# Editing an antibody Fv against a BetR domain protein

The target was a BetR domain protein from Negativicutes. All structures and binding outcomes here are computational predictions, and none comes from an assay.

Target sequence: MFNKHKFKASIIAAGMNMEDVANFLGLNTSTLYRKINGSSDFTRIEIKKIQDLLNLDMCKIGEIFFT

Starting Fv: VH: QVQLQQSGPRLVRPSQTLSLTCAISGDSVSSSSAISSWIRQSPSRGLEWLGRTYYSFKWLNDYAVSVKSRITVNPDTSRNQFTLQLNSVTPEDTALYYCARVVKYSSDNEEHYWGQGTLVTVSS VL: QSALTQPASVSGSPGQSITISCTGTSSDIGGYDEVSWYQQHPDKAPKVLLYDVSKRPSGVSSRFSGSKSGNTASLTISGLQAEDQADYHCSSLNDDYVYVFGGGTKLTVL

Here is the predicted structure of the unmutated complex.
């Protein structure tokens, strides 16, 4: 399951905002908010892009996307 | 003010590589607020999105699953253009190819630009 | 076999309003609000009329409006004019992170 709070914390820790993440994913900001607040899962491609942008290790990926 | 000019061959042999170029004027290919894409259109399949390239902290690509193993879309900052390379073409790749570009000026203000189209025939 | 279903044709008289639908599965259109509409005149490149369901690029008339409910997006053209006669396409970002298109709708202005 997606952990919205850990996701947002990781963005803040990287010195970024939601717009930076949306732009990196190639999505509009409203689309990103719908993903984090909705029932739809992030795609494999989105998770890999987020991992690259935020420099997340496998432990963090598990905590954010697979709990 | 932004204009897209396409160039490239109109006839390609099966198994060869299709290469097309889209030159940009009035904006930079590396603009972080822009996304550059290739779309094709055929009578049998209609419009098909092929892929895109864009810059956000680094250059990024996304490709349609149907062509992902054969496609490359590259920016060329020195010539202010982006290219499509589609390997191992078959007659089913015959289509009218468009380049397109989206420029985001704000969250509620995007502008969309399309090239003139290039009809590419894949035939022996 | 387009991922999004549009009517093959619609028609209307000058001054009327018409609506073109665009329907897909939840995986093809239901997961995102990244729906676009395009107008294409014969032998011309498509022109974007709407993006993100209902937003208009500069220079696009407010006669073009859009909405989405569930798995169906709609383009409404009010005050039909002769120059509106064209093909209309919809597209959406799908759950596989791919943009998919409808089969297109031919609008005839009577």
């Amino acid at each position: 399951m997606f952990n919205k709070h850990k996701f947002k914390a990781s963005i803040i820790a990287a010195g970024m905002n939601m717009e930076d993440v949306a732009n990196f994913l190639g999505l509009n900001t409203s689309t990103l908010y719908r993903k984090i607040n909705g029932s739809s899962d992030f795609t494999r491609i989105e998770i890999k892009k987020i991992q690259d942008l935020l420099n997340l290790d496998m432990c963090k990926i598990g905590e954010i996307f697979f709990t | 003010q932004v204009q897209l000019q396409q160039s490239g061959p109109r006839l390609v042999r099966p198994s060869q590589t299709l290469s097309l170029t889209c030159a940009i004027s009035g904006d930079s290919v590396s603009s972080s607020s822009a996304i550059s894409s290739w779309i094709r259109q055929s009578p049998s399949r209609g419009l098909e999105w092929l892929g895109r390239t864009y810059y956000s902290f680094k250059w990024l690509n996304d490709y349609a699953v149907s062509v992902k193993s054969r496609i490359t879309v590259n920016p060329d900052t020195s010539r202010n253009q982006f290219t499509l390379q589609l390997n191992s073409v078959t007659p089913e790749d015959t289509a009218l190819y468009y380049c397109a570009r989206v420029v985001k000026y704000s969250s509620d203000n995007e502008e969309h630009y399309w090239g003139q189209g290039t009809l590419v025939t894949v035939s022996s | 076999q387009s991922a999004l279903t549009q009517p093959a044709s619609v028609s209307g008289s000058p001054g009327q309003s018409i609506t073109i639908s665009c329907t897909g599965t939840s995986s093809d259109i239901g997961g995102y609000d990244e729906v676009s509409w395009y107008q294409q005149h014969p032998d011309k490149a498509p022109k974007v009329l709407l993006y993100d369901v209902s937003k208009r690029p500069s220079g696009v008339s407010s006669r073009f409006s859009g909405s989405k409910s569930g798995n169906t997006a709609s383009l409404t053209i009010s005050g039909l004019q002769a120059e509106d006669q064209a093909d209309y396409h919809c597209s959406s970002l799908n759950d596989d992170y791919v943009y998919v298109f409808g089969g297109g709708t031919k609008l005839t202005v009577l």

Numbering runs sequentially along each chain. Binder residues are marked VH or VL, and the parent is the best design at the time of each step.

In the starting model, CDR-H2 gathered around target F24 and G26. VH R52, Y54 and S56 hydrogen-bonded to the backbone there, while VH F57 lay against target M16, D20, F24 and L53. VH K58 and L60 also touched target F24. Salt bridges joined VH K58 to target D52 and VH D62 to target K49.

Target N28 made hydrogen bonds with VH K104, VL E34 and VL D52. VL D33 paired with target R34, and VL Y32 rested on target T31 and K35. VL Y97 covered target L27, I45 and E46.

## 1. VH S107K + VL Y97H

For the VH S107K + VL Y97H variant, the predicted strength of binding grew. In CDR-L3, histidine kept the tyrosine's hydrogen bond to the target L25 backbone and its contacts with target L27, I45 and E46. It added hydrogen bonds to target E46 and K49, so a smaller, polar ring may suit this charged edge.

VL D33 gained hydrogen bonds to target S30 and T31, while VH K104 and VL Y32 lost theirs to target N28 and E46, respectively. VH 107 had no stable contact in either form. The edits were not separated, and both were carried forward.

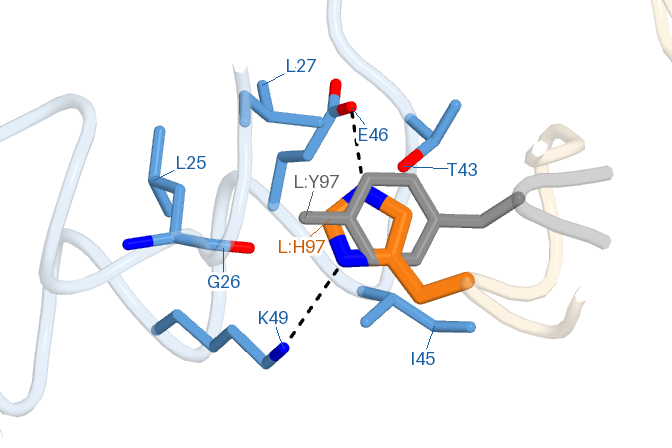
VL Y97H near target L25, L27, I45, E46 and K49, with the old side chain gray, the new one orange and target residues blue. Throughout, dashed lines are the polar contacts of just the one model drawn; the description keeps to bonds found in a majority of the models.

## 2. VH I35S + VH N109R + VL G31D + VL Y99F

The computed effect of these four edits on binding, judged against the parent, was an improvement. In CDR-L1, VL G31 had only grazed target T31, R34 and S40, whereas aspartate settled against S40. The other positions, in CDR-H1, CDR-H3 and CDR-L3, had no lasting target contact before or after. The contacts did little to explain the gain. All four edits entered the parent.

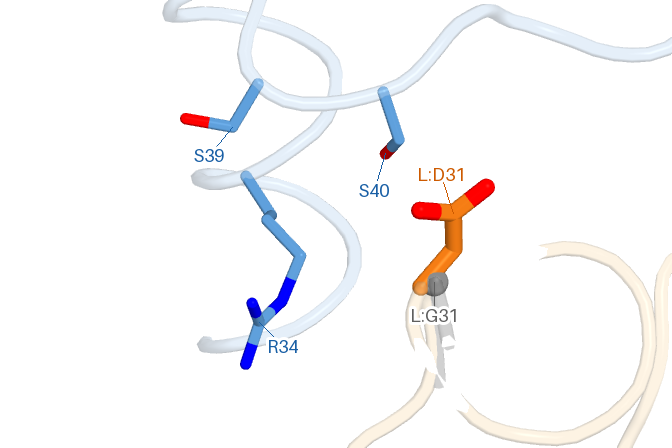
VL G31D beside target R34, S39 and S40.

## 3. VH S56Y + VH F57E + VL D31I + VL D96P

This combination was predicted to be strongly unfavorable for binding and was dropped. The variant could not be placed reliably on the target. In the parent, VH S56 bonded to the target F24 backbone, and VH F57 covered a partly hydrophobic patch including target M16 and L53. VL D31 touched target S40, and VL D96 skimmed target I45. Crowding by tyrosine, glutamate beside target D20, or a proline constraining CDR-L3 could each have contributed.

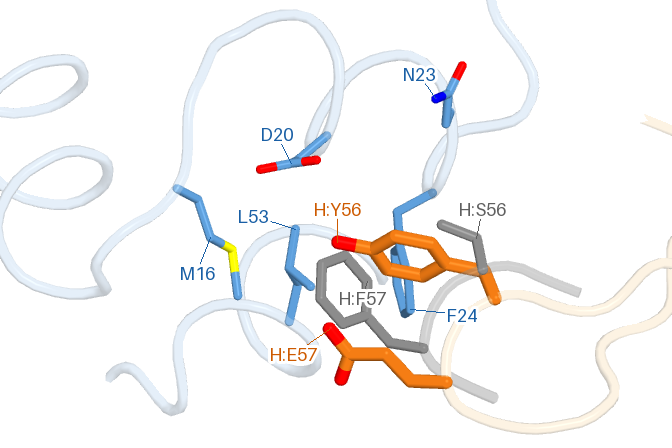
VH S56Y + VH F57E laid onto the parent's pose, with target M16, D20, N23, F24 and L53.

## 4. VL D33G

The VL D33G variant was compared with the parent, and its predicted binding was judged worse. Aspartate had formed a salt bridge with target R34, a hydrogen bond to target S30 and, through its own backbone, another to target T31. Glycine kept only a faint contact with R34. VL D31 and Y32 picked up contacts with that arginine, but these apparently did not replace the charge pairing and hydrogen bonds. The aspartate stayed.

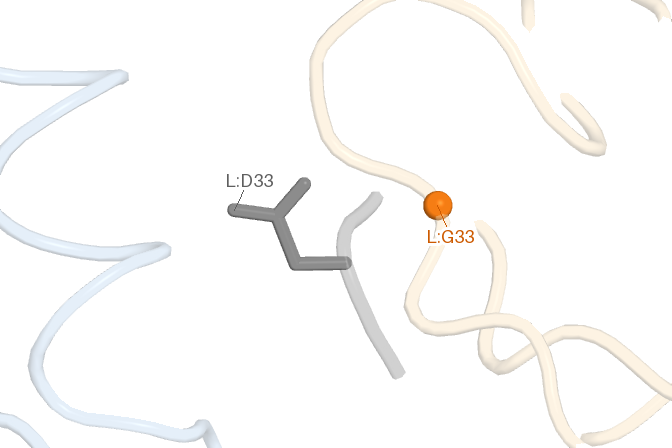
VL D33G, with the parent laid onto the new pose and no target residue close enough to draw.

## 5. VL V98E

As far as binding the target went, VL V98E was predicted to be beneficial. Neither valine nor glutamate at this CDR-L3 position held a stable target contact. The one gain was elsewhere, where VL E34 came to rest against target T31. An indirect effect was possible, but the contacts left the cause open. This variant became the parent.

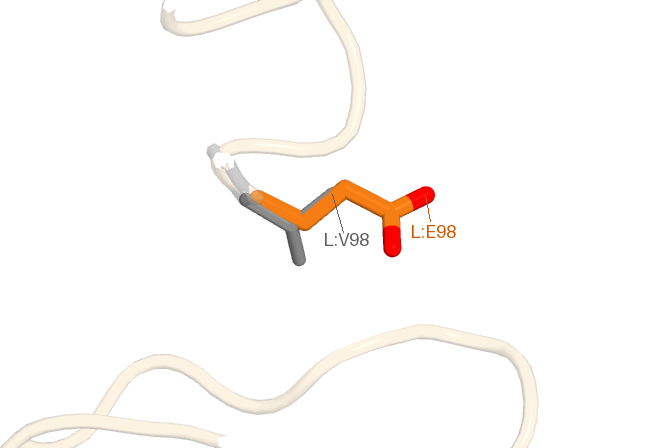
VL V98E, with no target residue near enough to show.

## 6. VH S56Q + VH K58R + VH L60K + VL D52N

For this variant, the modelled strength of binding shrank sharply, and the parent was kept. No dependable pose emerged, so the new contacts were unknown. All three VH positions had bordered target F24, with VH K58 also paired to target D52, while VL D52 had bonded to target N28. Longer polar side chains and an added charge may have fitted poorly around the phenyl ring, though no single edit could be blamed.

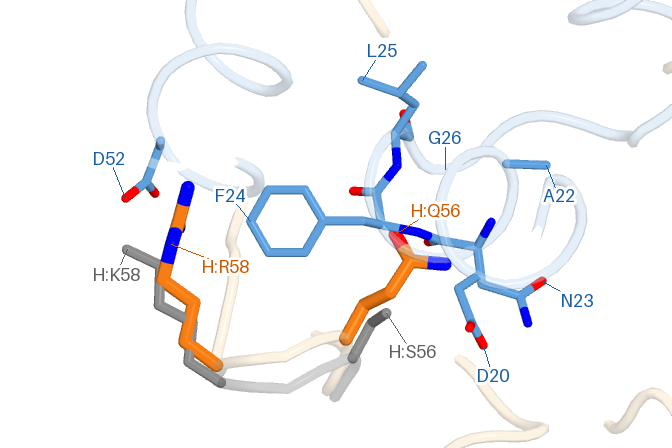
VH S56Q + VH K58R laid onto the parent's pose, near target N23, F24, G26 and D52.

## 7. VL E34V

The effect of VL E34V, relative to the parent, was a large reduction in predicted binding. Glutamate had lain against target N28 and T31, hydrogen-bonding to the N28 backbone and to T31. Valine, shorter and unable to form side-chain hydrogen bonds, scarcely reached T31. VL D31 and Y32 also lost contacts, as did VH Y54 with target K49, suggesting that the glutamate helped seat the whole Fv. The edit was rejected.

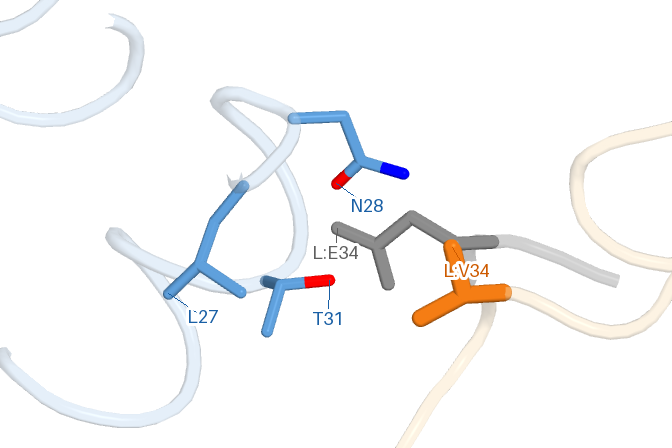
VL E34V next to target L27, N28 and T31.

## 8. VH Y54L + VH K58I

VH Y54L + VH K58I was computed to be very unfavorable for binding and was not kept. Tyrosine had hydrogen-bonded to target K49 and the backbone of target F24 and G26, whereas leucine merely brushed target N23. Isoleucine preserved the contact between VH 58 and target F24 but gave up the salt bridge to target D52. VH R52 also lost its bond to the target G26 backbone. Removing polar partners probably hurt, although the share of each edit was unresolved.

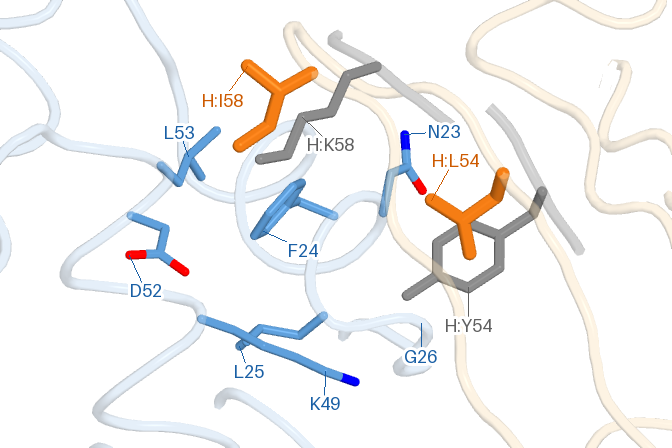
VH Y54L + VH K58I among target N23, F24, G26, K49 and D52.

## 9. VH Y54P + VH S56L

Set against the parent, VH Y54P + VH S56L was judged far worse in predicted binding. Proline touched target F24, and leucine spread across target M16, D20, V21, F24 and L53. However, both positions lost their hydrogen bonds to the target backbone, as did VH R52, and VH F57 left target D20 and L53. New bonds from VH S32 and A34 to the target D20–N23 stretch did not rescue the design. Broader nonpolar contact seemed a poor trade for the original network, and the parent stood.

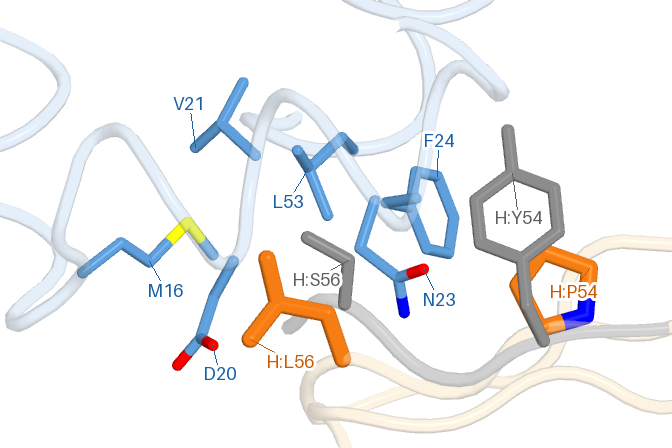
VH Y54P + VH S56L, with the parent laid onto the new pose, near target M16, D20, V21, F24 and L53.

## 10. VH Y54H + VH K107R + VL D52E + VL D95M

For binding the target, this set was predicted to be highly detrimental and was discarded. Histidine bonded to the backbone of target N23 and F24, without the tyrosine's links to target G26 and K49. VH S56 switched its backbone partner from target F24 to D20, and VH R52 again lost its bond to target G26, suggesting that CDR-H2 had slipped.

VL E52 touched target N28 without the former hydrogen bond. VL M95 lay on target T43 as aspartate had, and VH 107 still made no stable contact.

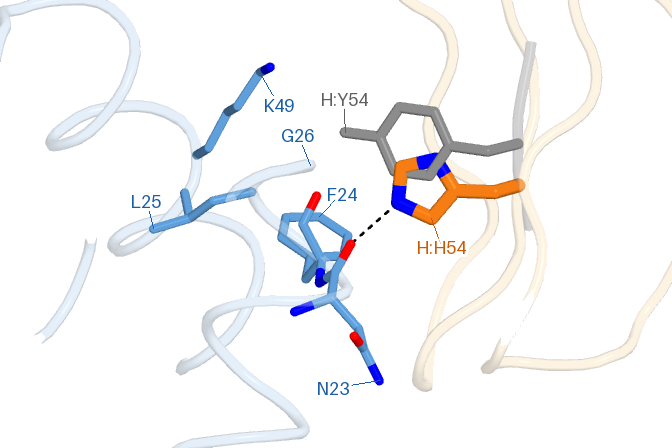
VH Y54H with target N23, F24, L25, G26 and K49.

## 11. VH Y54Q + VL E34Y + VL D95L + VL H97E

With these edits, the expected strength of binding fell steeply, and none was retained. The model gave no trustworthy placement. The replaced residues had spanned the site: VH Y54 at target F24 and G26, VL E34 at target N28 and T31, VL D95 at target T43, and VL H97 at target L27, I45 and E46. Glutamate beside target E46 might have been repelled, but too much changed to assign a cause.

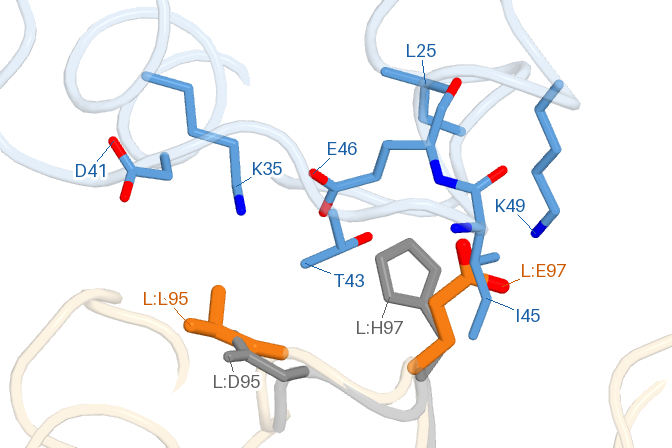
VL H97E + VL D95L laid onto the parent's pose, near target L25, T43, I45, E46 and K49.

## 12. VL D52I

Judged against the parent, VL D52I reduced predicted binding. In CDR-L2, isoleucine remained against target N28 but could not reproduce the aspartate's hydrogen bond. VL E34 gained a bond to that asparagine while losing its close fit against target T31. The target's amide appeared better served by a hydrogen-bonding partner at VL 52, and aspartate was retained.

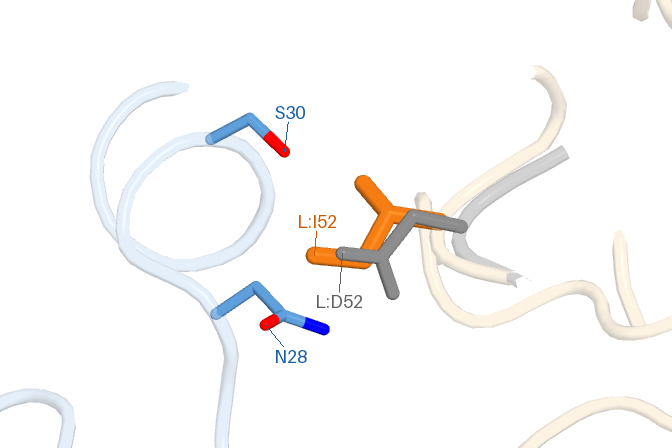
VL D52I beside target N28 and S30.

## 13. VH F57K + VL D33L

VH F57K + VL D33L was markedly unfavorable for modelled binding and was set aside. Lysine touched target F24 and L53 but lacked the phenylalanine's contacts with target M16 and D20. Leucine hardly met target R34, losing the salt bridge and the bonds to target S30 and T31. VL D52 also lost its bond to target N28. The result fitted the value of VL D33 seen in step 4, while any separate cost of VH F57K remained unknown.

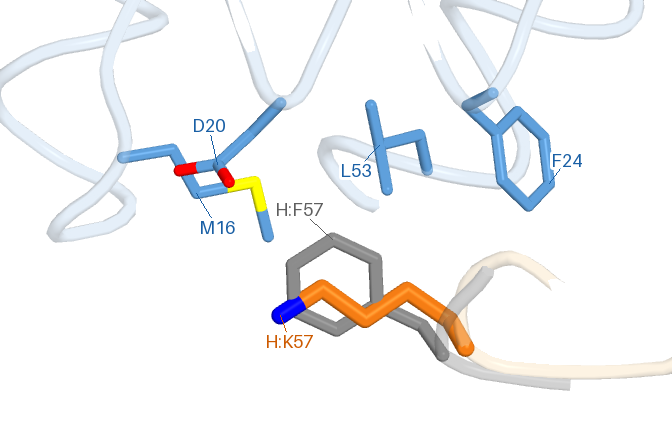
VH F57K with target M16, D20, F24 and L53.

## 14. VH K107G

The VH K107G variant was weighed against the parent, and its predicted binding was judged about equivalent. Neither residue at this CDR-H3 position made a persistent target contact. That the lysine was dispensable here hinted that VL Y97H had mattered more in step 1. The parent was unchanged.

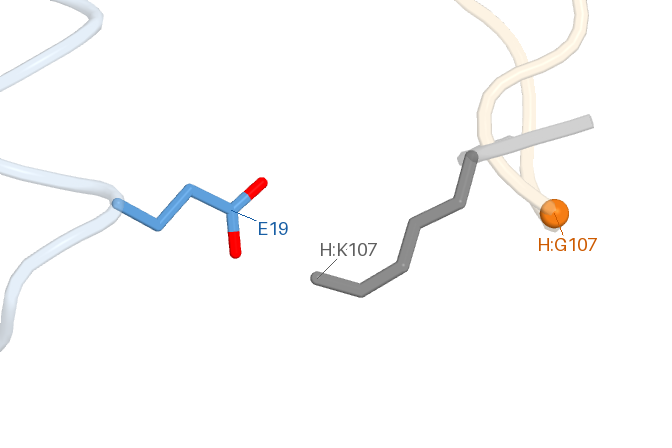
VH K107G with target E19.

## 15. VH K58L + VH L60I + VL D33Y + VL D95T

As far as predicted binding went, this combination was severely detrimental and was not adopted. Both VH positions still touched target F24, although leucine could not form the lysine's salt bridge to target D52. Tyrosine leaned on target R34 in place of the aspartate's salt bridge and hydrogen bonds. At VL 95, firm contact with target T43 faded to a light touch on T43 and I45. Losing VL D33 was a likely contributor, given step 4.

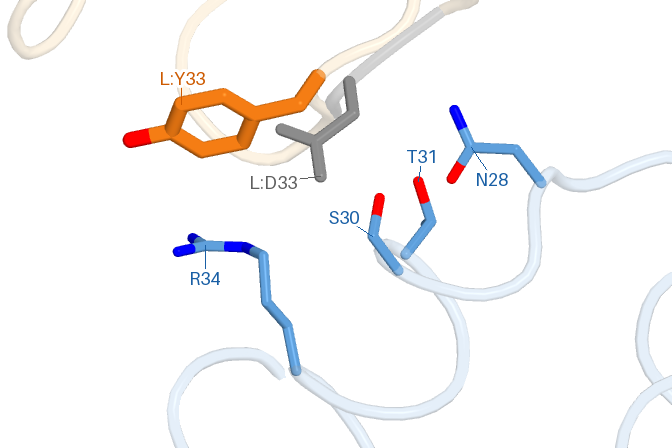
VL D33Y among target N28, S30, T31 and R34.

## 16. VH L60I + VH K107S

The computed effect of VH L60I + VH K107S on binding was roughly neutral, so the parent stayed. Isoleucine sat against target F24 as leucine had, and serine, like lysine, had no regular target contact. The salt bridge from VH K58 to target D52 disappeared without evident cost. Neither that bridge nor VH L60I therefore seemed likely to explain step 15.

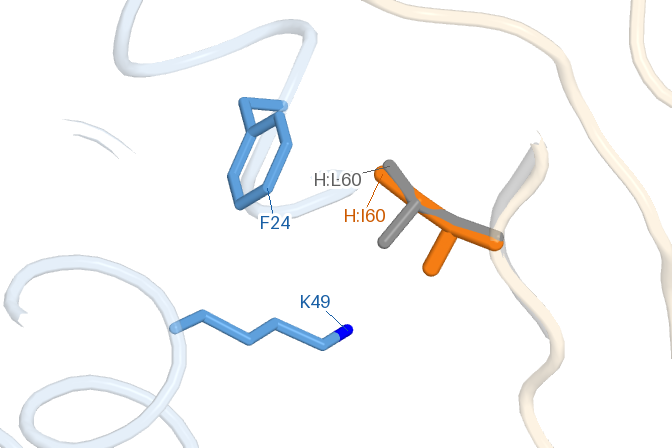
VH L60I near target F24 and K49.

## 17. VL D31G + VL V35I

VL D31G + VL V35I was predicted to be about neutral for binding and was not carried forward. Restoring glycine exchanged the contact with target S40 for glancing ones with target T31, R34 and S40. VL 35 had no stable contact either way. Unless the two edits offset each other, VL D31 contributed little.

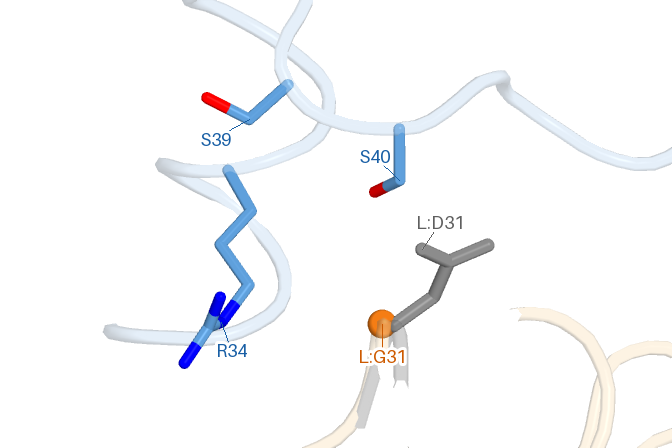
VL D31G beside target R34, S39 and S40.

## The best design and what the target wants

The best design arose in step 5 and carried VH I35S + S107K + N109R and VL G31D + Y97H + V98E + Y99F. Its predicted binding was far better than that of the starting Fv, and its interface was modelled with confidence.

Final Fv: VH: QVQLQQSGPRLVRPSQTLSLTCAISGDSVSSSSASSSWIRQSPSRGLEWLGRTYYSFKWLNDYAVSVKSRITVNPDTSRNQFTLQLNSVTPEDTALYYCARVVKYSKDREEHYWGQGTLVTVSS VL: QSALTQPASVSGSPGQSITISCTGTSSDIGDYDEVSWYQQHPDKAPKVLLYDVSKRPSGVSSRFSGSKSGNTASLTISGLQAEDQADYHCSSLNDDHEFVFGGGTKLTVL

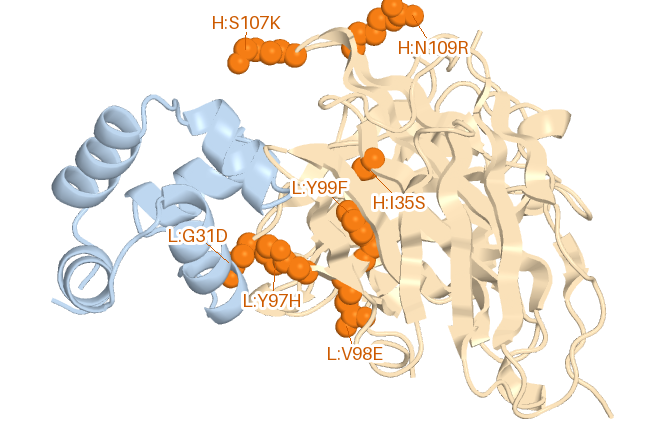
The whole final complex, with the target pale blue, the binder pale orange and side chains that differ from the start as orange spheres.

The predictions favored well-placed polar partners along target N28 to R34. Single edits gave the clearest support for glutamate at VL 34, bonding to target N28 and T31. They also supported aspartate at VL 33, facing target R34, and at VL 52, facing target N28. Histidine at VL 97 appeared to suit the mixed surface of target L27, I45 and E46. Glutamate at VL 98 helped without a stable contact of its own.

Around target F24 and G26, the favored arrangement was backbone hydrogen bonding from VH R52, Y54 and a small S56, with aromatic VH F57 over target M16 and L53. Every variant lacking VH Y54 fared far worse, although each also carried other edits. VH 60 accepted leucine or isoleucine, and VH 107 and VL 31 appeared tolerant.

The predictions argued against exchanging the interface's main hydrogen-bonding side chains for hydrophobic ones, even where the replacement touched more of the target.